Mutating a nanobody against a bacterial nucleotidyltransferase domain protein

Target, a bacterial nucleotidyltransferase domain-containing protein: MIFGLSPEQQRYIFTKVVRPLRGLGLKVFCYGSRARGTQKPFSDLDLMIEGSPSLENRRTAASIQEELTEGNFPLKVDLVFLDDFAVSYRPGYEKDKREWPEL

Starting nanobody, numbered sequentially along the chain: EVQLQESGGGLVQAGGSLRLSCAASGRTSSISPMGWFRQAPGKEREFVAEIILTKGGLYYADSVKGRFTISRDNAKNTVYLQMNSLKPEDTAVYYCAAPPKSGPRRLYWGQGTQVTVSS

Predicted starting complex, target first:
Amino acid sequence: MIFGLSPEQQRYIFTKVVRPLRGLGLKVFCYGSRARGTQKPFSDLDLMIEGSPSLENRRTAASIQEELTEGNFPLKVDLVFLDDFAVSYRPGYEKDKREWPEL
Amino acid sequence: EVQLQESGGGLVQAGGSLRLSCAASGRTSSISPMGWFRQAPGKEREFVAEIILTKGGLYYADSVKGRFTISRDNAKNTVYLQMNSLKPEDTAVYYCAAPPKSGPRRLYWGQGTQVTVSS
Repeated sequence: MIFGLSPEQQRYIFTKVVRPLRGLGLKVFCYGSRARGTQKPFSDLDLMIEGSPSLENRRTAASIQEELTEGNFPLKVDLVFLDDFAVSYRPGYEKDKREWPEL
Repeated sequence: EVQLQESGGGLVQAGGSLRLSCAASGRTSSISPMGWFRQAPGKEREFVAEIILTKGGLYYADSVKGRFTISRDNAKNTVYLQMNSLKPEDTAVYYCAAPPKSGPRRLYWGQGTQVTVSS
């Protein structure tokens, strides 16, 4: 169980979110409670995108976020580019972040 | 949802000063962090300054350090950006930023205020 997710949830996020973003040369990290192992069952899934915040990459991430918001995935998933993250939050993020595994 | 209203932009000559204000409406609780980003035509939005409630919690981009000062009025959930020694390269739309009341840990931006620095 990775980040407190079922195998089906893990596969869904990998296929719909992580793999497309990696295809653009971006890295995807989990942060927040699910990265620390302190999550509740319905805790949000917080994902950080590291890499170029180009217009094309932002459009792809926004499309993925819209699909997640309008779909039936049971958890709220939030995608954030590091460039849009508060500077004061960054030390905690760097301490807690976990790269999304392969598969 | 938090509503952010920027004001104080305008046209100023190089070497001049402007003070931007951003009011966060709708709540009496303190909002932290709050800050400023800017976007020049054809460029990515970039960080300018950020303030948090903790003493000594001031953050500046290297390009503005020593020239810009961020401050806040905690009672009003209002932040200010004092911009001194302005340069043409400071020309941009300046956005106030704050986190939502609840939800994701990312910043939201207001509508922006135009700052134009003429040479």

The site centred on target residues D84 to Y89, a partly helical stretch, and the strand from D78 to V80. The nanobody met it with all three CDRs and framework residues E44, F47 and W109. All structures and binding outcomes here were computed, not measured. Every mutation was in the nanobody, and each mutant was compared with the reference, meaning the best design up to then.

With P33E in place in CDR1, predicted binding was weaker than for the starting design. Proline had rested against target A86 and Y89, and the mutant could not be placed reliably. A charge probably suited that nonpolar contact poorly.

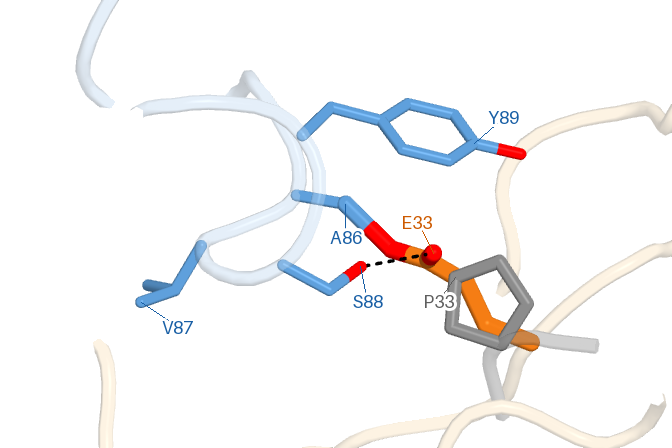
P33E beside target A86, V87, S88 and Y89, with the old side chain gray, the new one orange and target residues blue. Throughout, dashed lines are the polar contacts of just the one model drawn; the text follows the consensus of the predictions, so the two can differ.

As for Y59N in CDR2, modelled binding suffered. The tyrosine had covered target V87 and S88, which a small polar asparagine presumably could not do. No dependable binding mode emerged.

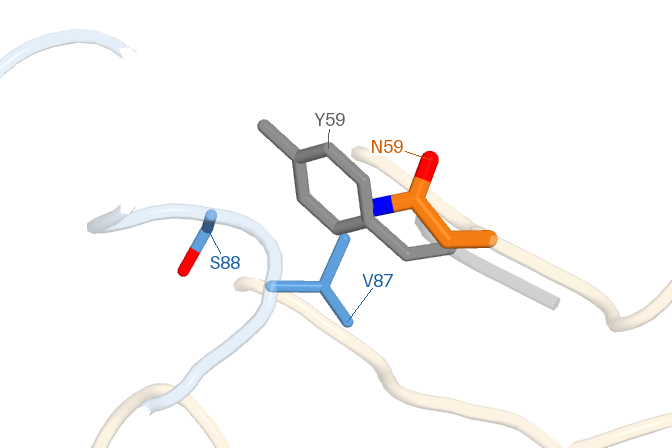
Y59N with target V87 and S88.

When E50Q in CDR2 and G103I in CDR3 were made, predicted recognition deteriorated. E50 had touched target A86 and V87 and hydrogen bonded to the V87 and S88 backbone and the S88 side chain, while G103 had no steady contact. Glutamine might have upset those bonds, but the pose was uncertain and either mutation could have been responsible.

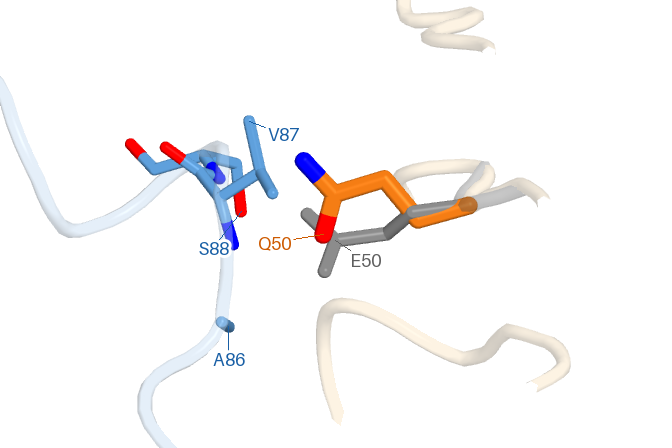
E50Q, overlaid on the earlier pose, with target A86, V87 and S88.

For P33N with R105L in CDR3, the computed call was weakened binding. Both original residues had leaned on target Y89, with P33 also on A86 and R105 on F85. The model found no convincing arrangement for their replacements.

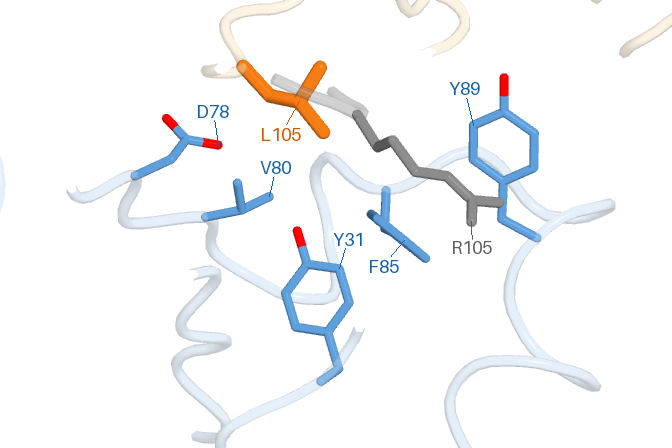
R105L, overlaid on the earlier pose, with target Y31, D78, V80, F85 and Y89.

With P104R and R106F in CDR3, predicted binding was stronger. Previously P104 had touched target D78, while R106 formed a salt bridge with it, hydrogen bonded to the L79 backbone and contacted V80. Now R104 lay against target F85 and Y89, though near the like-charged R36, and F106 against F85 and A86. They made backbone-to-backbone hydrogen bonds with A86 and D84, respectively.

Nanobody R105 left target Y89 and took over D78 and V80, while L107 and W109 lost their contacts with target A86 and D84. The loop had apparently reseated, gaining backbone pairing while keeping a salt bridge. Neither mutation could be credited alone, and both went into the new reference.

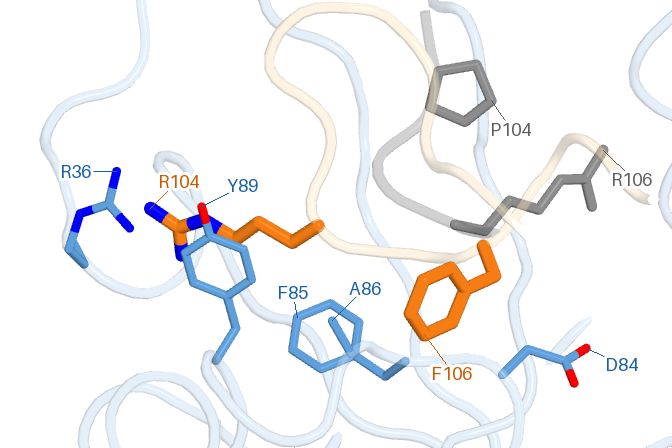
P104R and R106F, with the old binder overlaid on the new pose, beside target R36, D84, F85, A86 and Y89.

When it came to P33E on this reference, modelled binding suffered badly. Proline's contacts with target A86 and Y89 gave way to an unresolved pose, again suggesting that a carboxylate did not belong there.

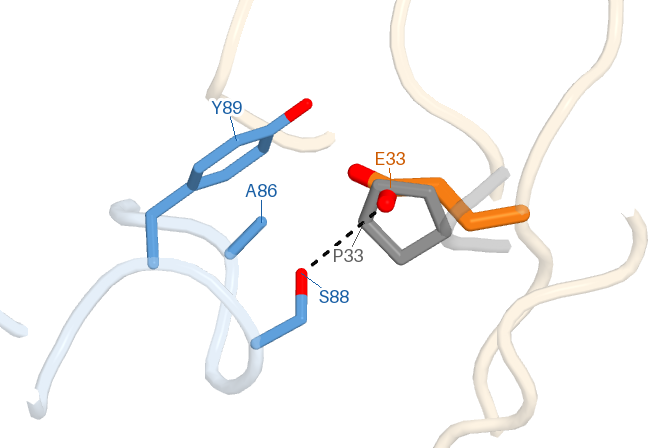
P33E with target A86, S88 and Y89.

Once E50W and F106N were made, predicted recognition deteriorated sharply, leaving no trustworthy structure. Tryptophan could hardly reproduce glutamate's hydrogen bonds to target V87 and S88, and asparagine offered less surface to F85 and A86. Either might have explained the drop.

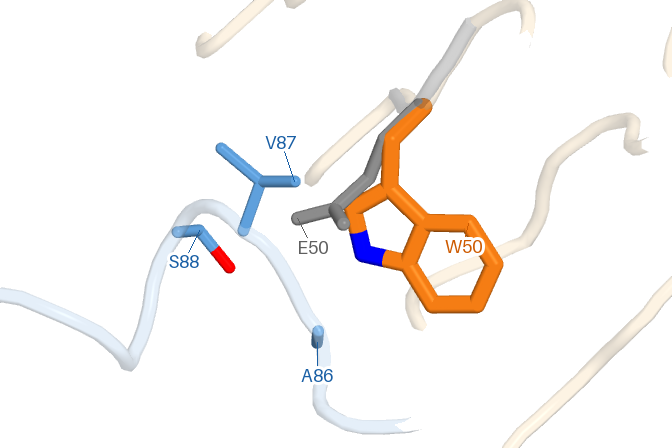
E50W, overlaid on the earlier pose, with target A86, V87 and S88.

The computed call on I52Y in CDR2 was much weaker binding. Isoleucine had sat against target S88, and the larger ring may not have fitted, though the complex was too uncertain to show a clash.

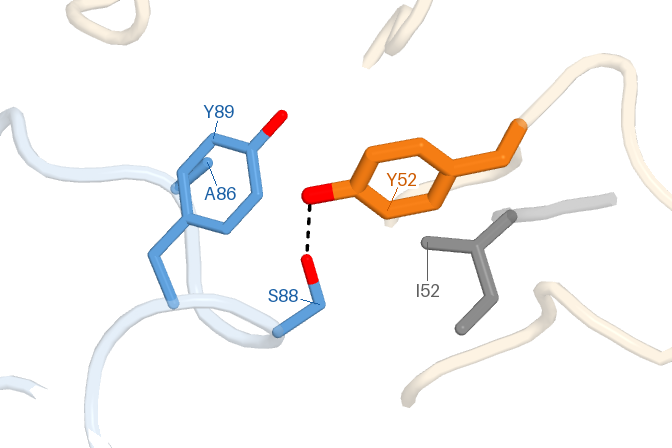
I52Y with target A86, S88 and Y89.

With P33M in place, predicted binding was weaker. Methionine still touched target A86 and Y89, so the contacts did not explain the loss. Since glutamate also fared worse, proline's compact, rigid ring may have mattered beyond being nonpolar.

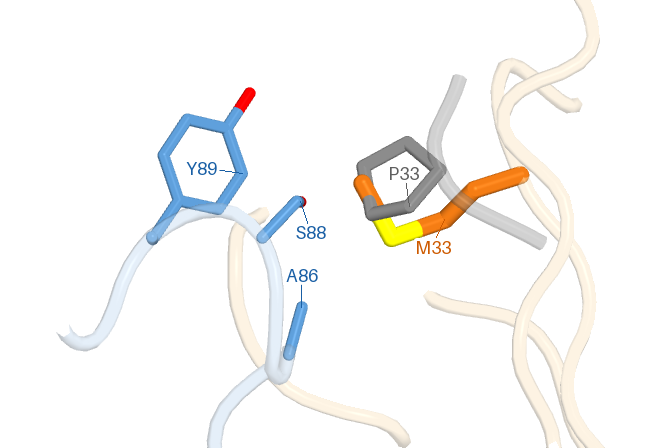
P33M with target A86, S88 and Y89.

As for Y59W with F106R, modelled binding suffered. The pose shifted, and W59 touched target S88 and P91 instead of V87 and S88. R106 reached only V80, giving up phenylalanine's packing and its backbone bond to D84. Nanobody R105 and L107 gained backbone bonds to target A86 and D84, but P33 lost A86 and R104 lost F85. The new contacts apparently did not compensate.

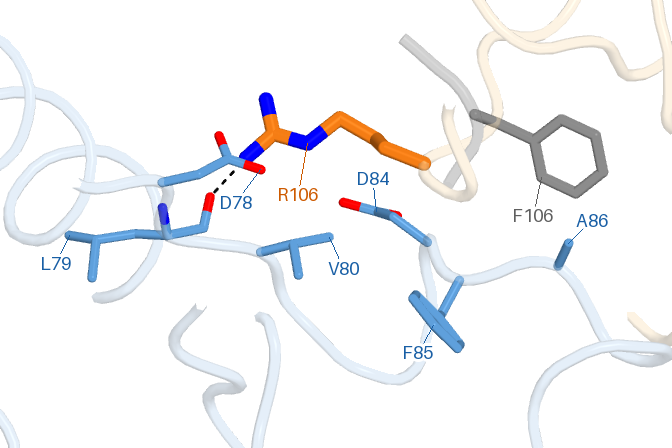
F106R with target D78, L79, V80, D84, F85 and A86.

When E50R and Y59M were made, predicted recognition fell steeply, with no credible placement. Both original residues had held target V87 and S88. Arginine replaced a hydrogen bond acceptor with a donor and methionine removed the ring, plausibly undermining one patch from two sides.

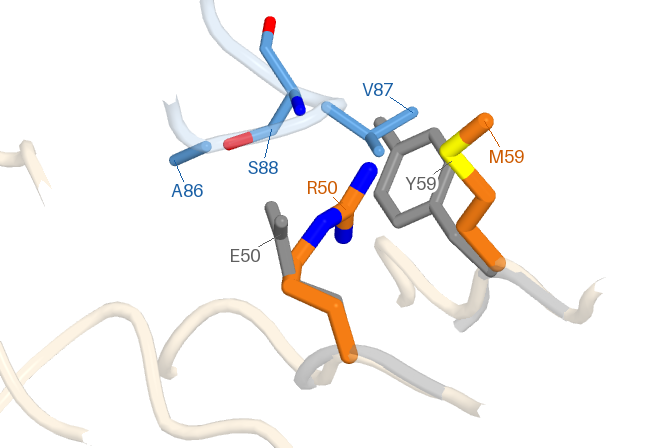
E50R and Y59M, overlaid on the earlier pose, with target A86, V87 and S88.

For G103N, the computed call was much weaker binding. Glycine had only grazed target Y89, so lost contacts explained little, and the mutant's pose was unclear. Asparagine may have disturbed the loop without offering anything in return.

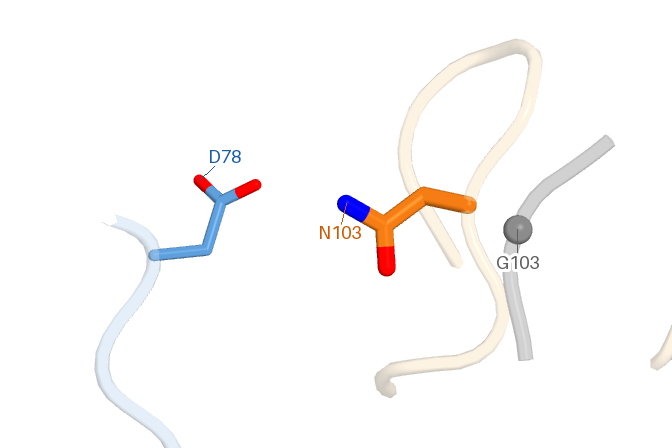
G103N with target D78.

With R104W in place, predicted binding was far weaker. Arginine had lain along target F85 and Y89 while its backbone bonded to A86. A broad, rigid indole may not have fitted that spot, although there was no reliable structure to check.

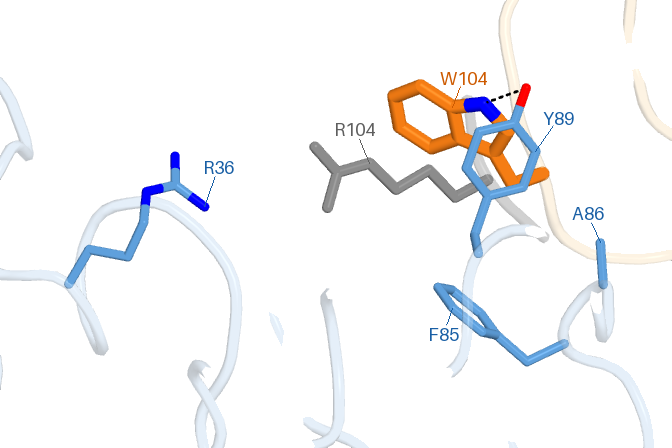
R104W with target R36, F85, A86 and Y89.

Turning to Y59F with R104M, modelled binding suffered. F59 still covered target V87 and S88, while M104 kept F85, Y89 and the A86 backbone bond and removed the like charge near R36. The contacts gave no reason for the decline, though the lost hydroxyl or positive charge might have counted.

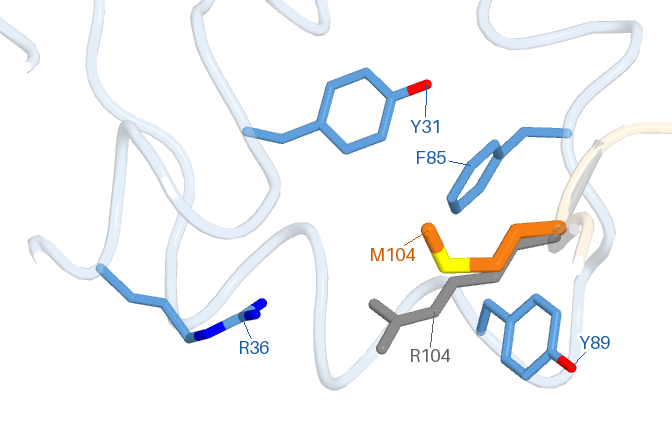
R104M with target Y31, R36, F85 and Y89.

When G103R was made, predicted recognition improved. Where glycine had hardly touched the target, arginine formed salt bridges with D44, D46 and D78 and packed against D78. It came near target K76, but nanobody R104 was no longer close to target R36. A long cationic side chain apparently suited this acidic cluster in a way asparagine had not. This mutant became the reference.

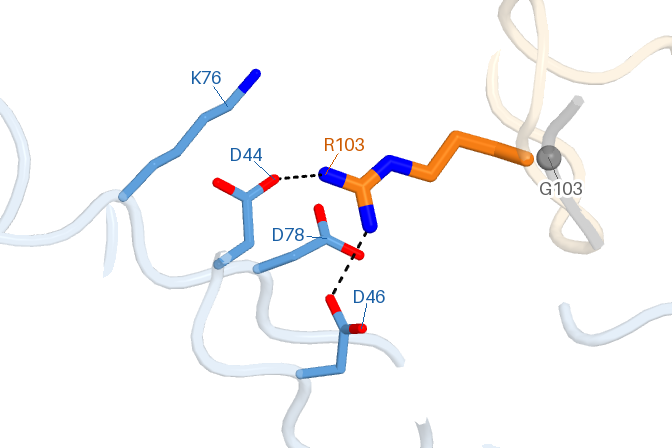
G103R with target D44, D46, K76 and D78.

For S102G with R105A in CDR3, the computed call was essentially unchanged binding. Position 102 had no steady contact either way. A105 still touched target V80 and F85 but lost the D78 salt bridge, and nanobody R103 lost its bridges to target D44 and D46. The contacts did not explain why this cost so little, and the reference stayed.

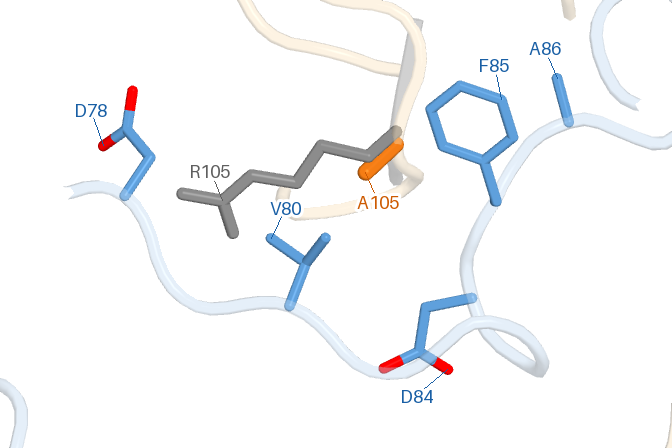
R105A with target D78, V80, D84, F85 and A86.

With T54K in CDR2 and R104K in place, predicted binding was stronger. Neither residue at 54 made steady contact, and K104 kept arginine's packing on target F85 and Y89 and its backbone bond to A86. Extra positive charge near an acidic site or lysine's slimmer tip might have helped, but the contacts showed no cause. Both were carried forward.

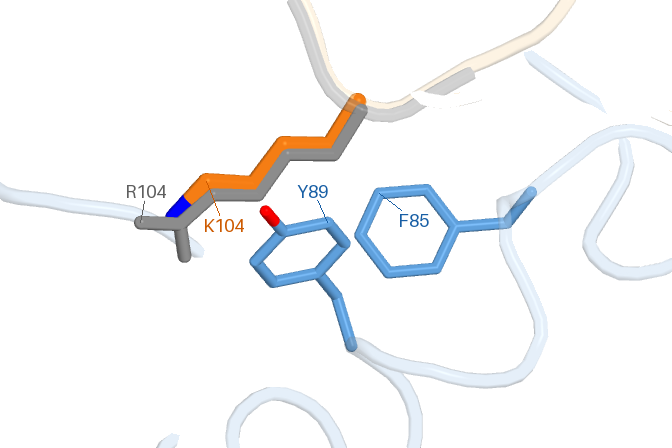
R104K with target F85 and Y89.

As for K104R with R105A, modelled binding suffered. Position 104 kept its contacts, while A105 again lost target D78 and nanobody R103 again lost target D44 and D46. That repetition suggested R105 helped position R103. However, R105A had been tolerated alongside S102G, so the decline could not be pinned on it alone.

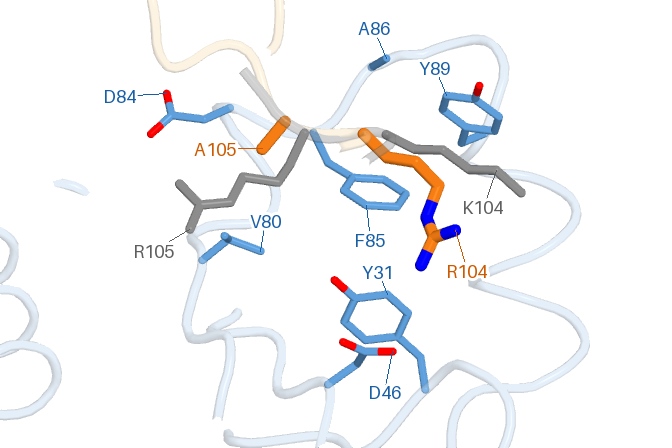
R105A and K104R with target Y31, D46, V80, D84, F85, A86 and Y89.

When R103N was made, predicted recognition deteriorated greatly, and the pose became unreliable. Neutral asparagine could not replace the salt bridges to target D44, D46 and D78. It had also done much worse than glycine, so missing charge was probably only part of the problem.

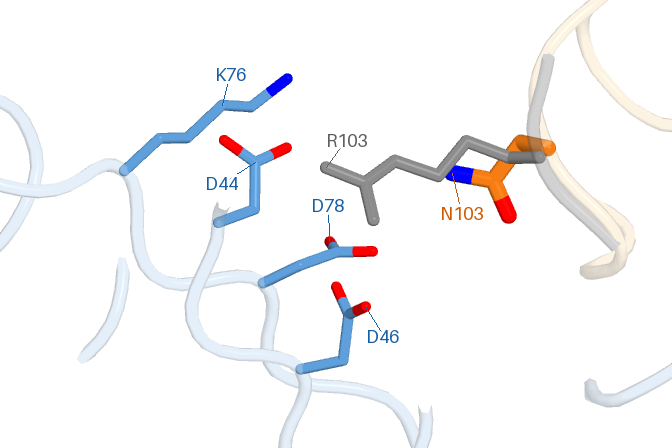
R103N with target D44, D46, K76 and D78.

The best design overall carried T54K, G103R, P104K and R106F. Its predicted binding was far better than the starting design's, with moderate confidence in the interface.

Final nanobody: EVQLQESGGGLVQAGGSLRLSCAASGRTSSISPMGWFRQAPGKEREFVAEIILKKGGLYYADSVKGRFTISRDNAKNTVYLQMNSLKPEDTAVYYCAAPPKSRKRFLYWGQGTQVTVSS

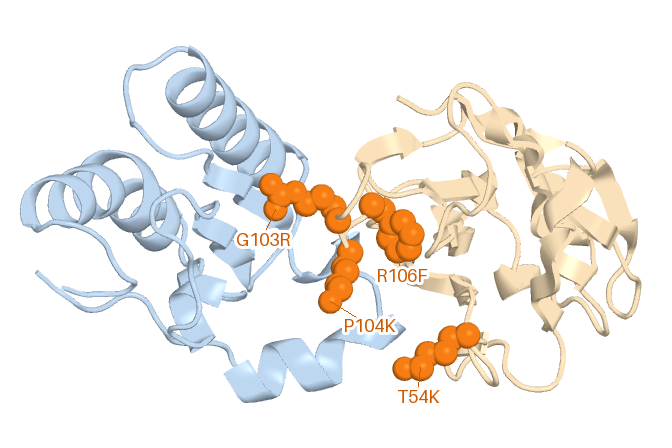
The final complex, with the target pale blue, the nanobody pale orange and side chains that differ from the start as orange spheres.

Overall, the predictions favored a CDR3 that met the target's aspartates with positive charge and paired with its backbone. That meant arginine at 103 for target D44, D46 and D78, and less certainly arginine at 105 for D78, V80 and F85. They favored a long, flexible cation at 104 along target F85 and Y89, and phenylalanine at 106 against A86, with those two backbones bonding to A86 and D84. Lysine at 54 came along without a clear role.

Around target A86 to S88, the predictions favored keeping nanobody P33, the hydrogen bonding E50, I52 and the aromatic Y59, although E50 was never changed alone. The untested framework residue F47 also covered target V87. The clearest things to avoid were glutamate or methionine at 33, tyrosine at 52, asparagine at 59 or 103, and tryptophan at 104.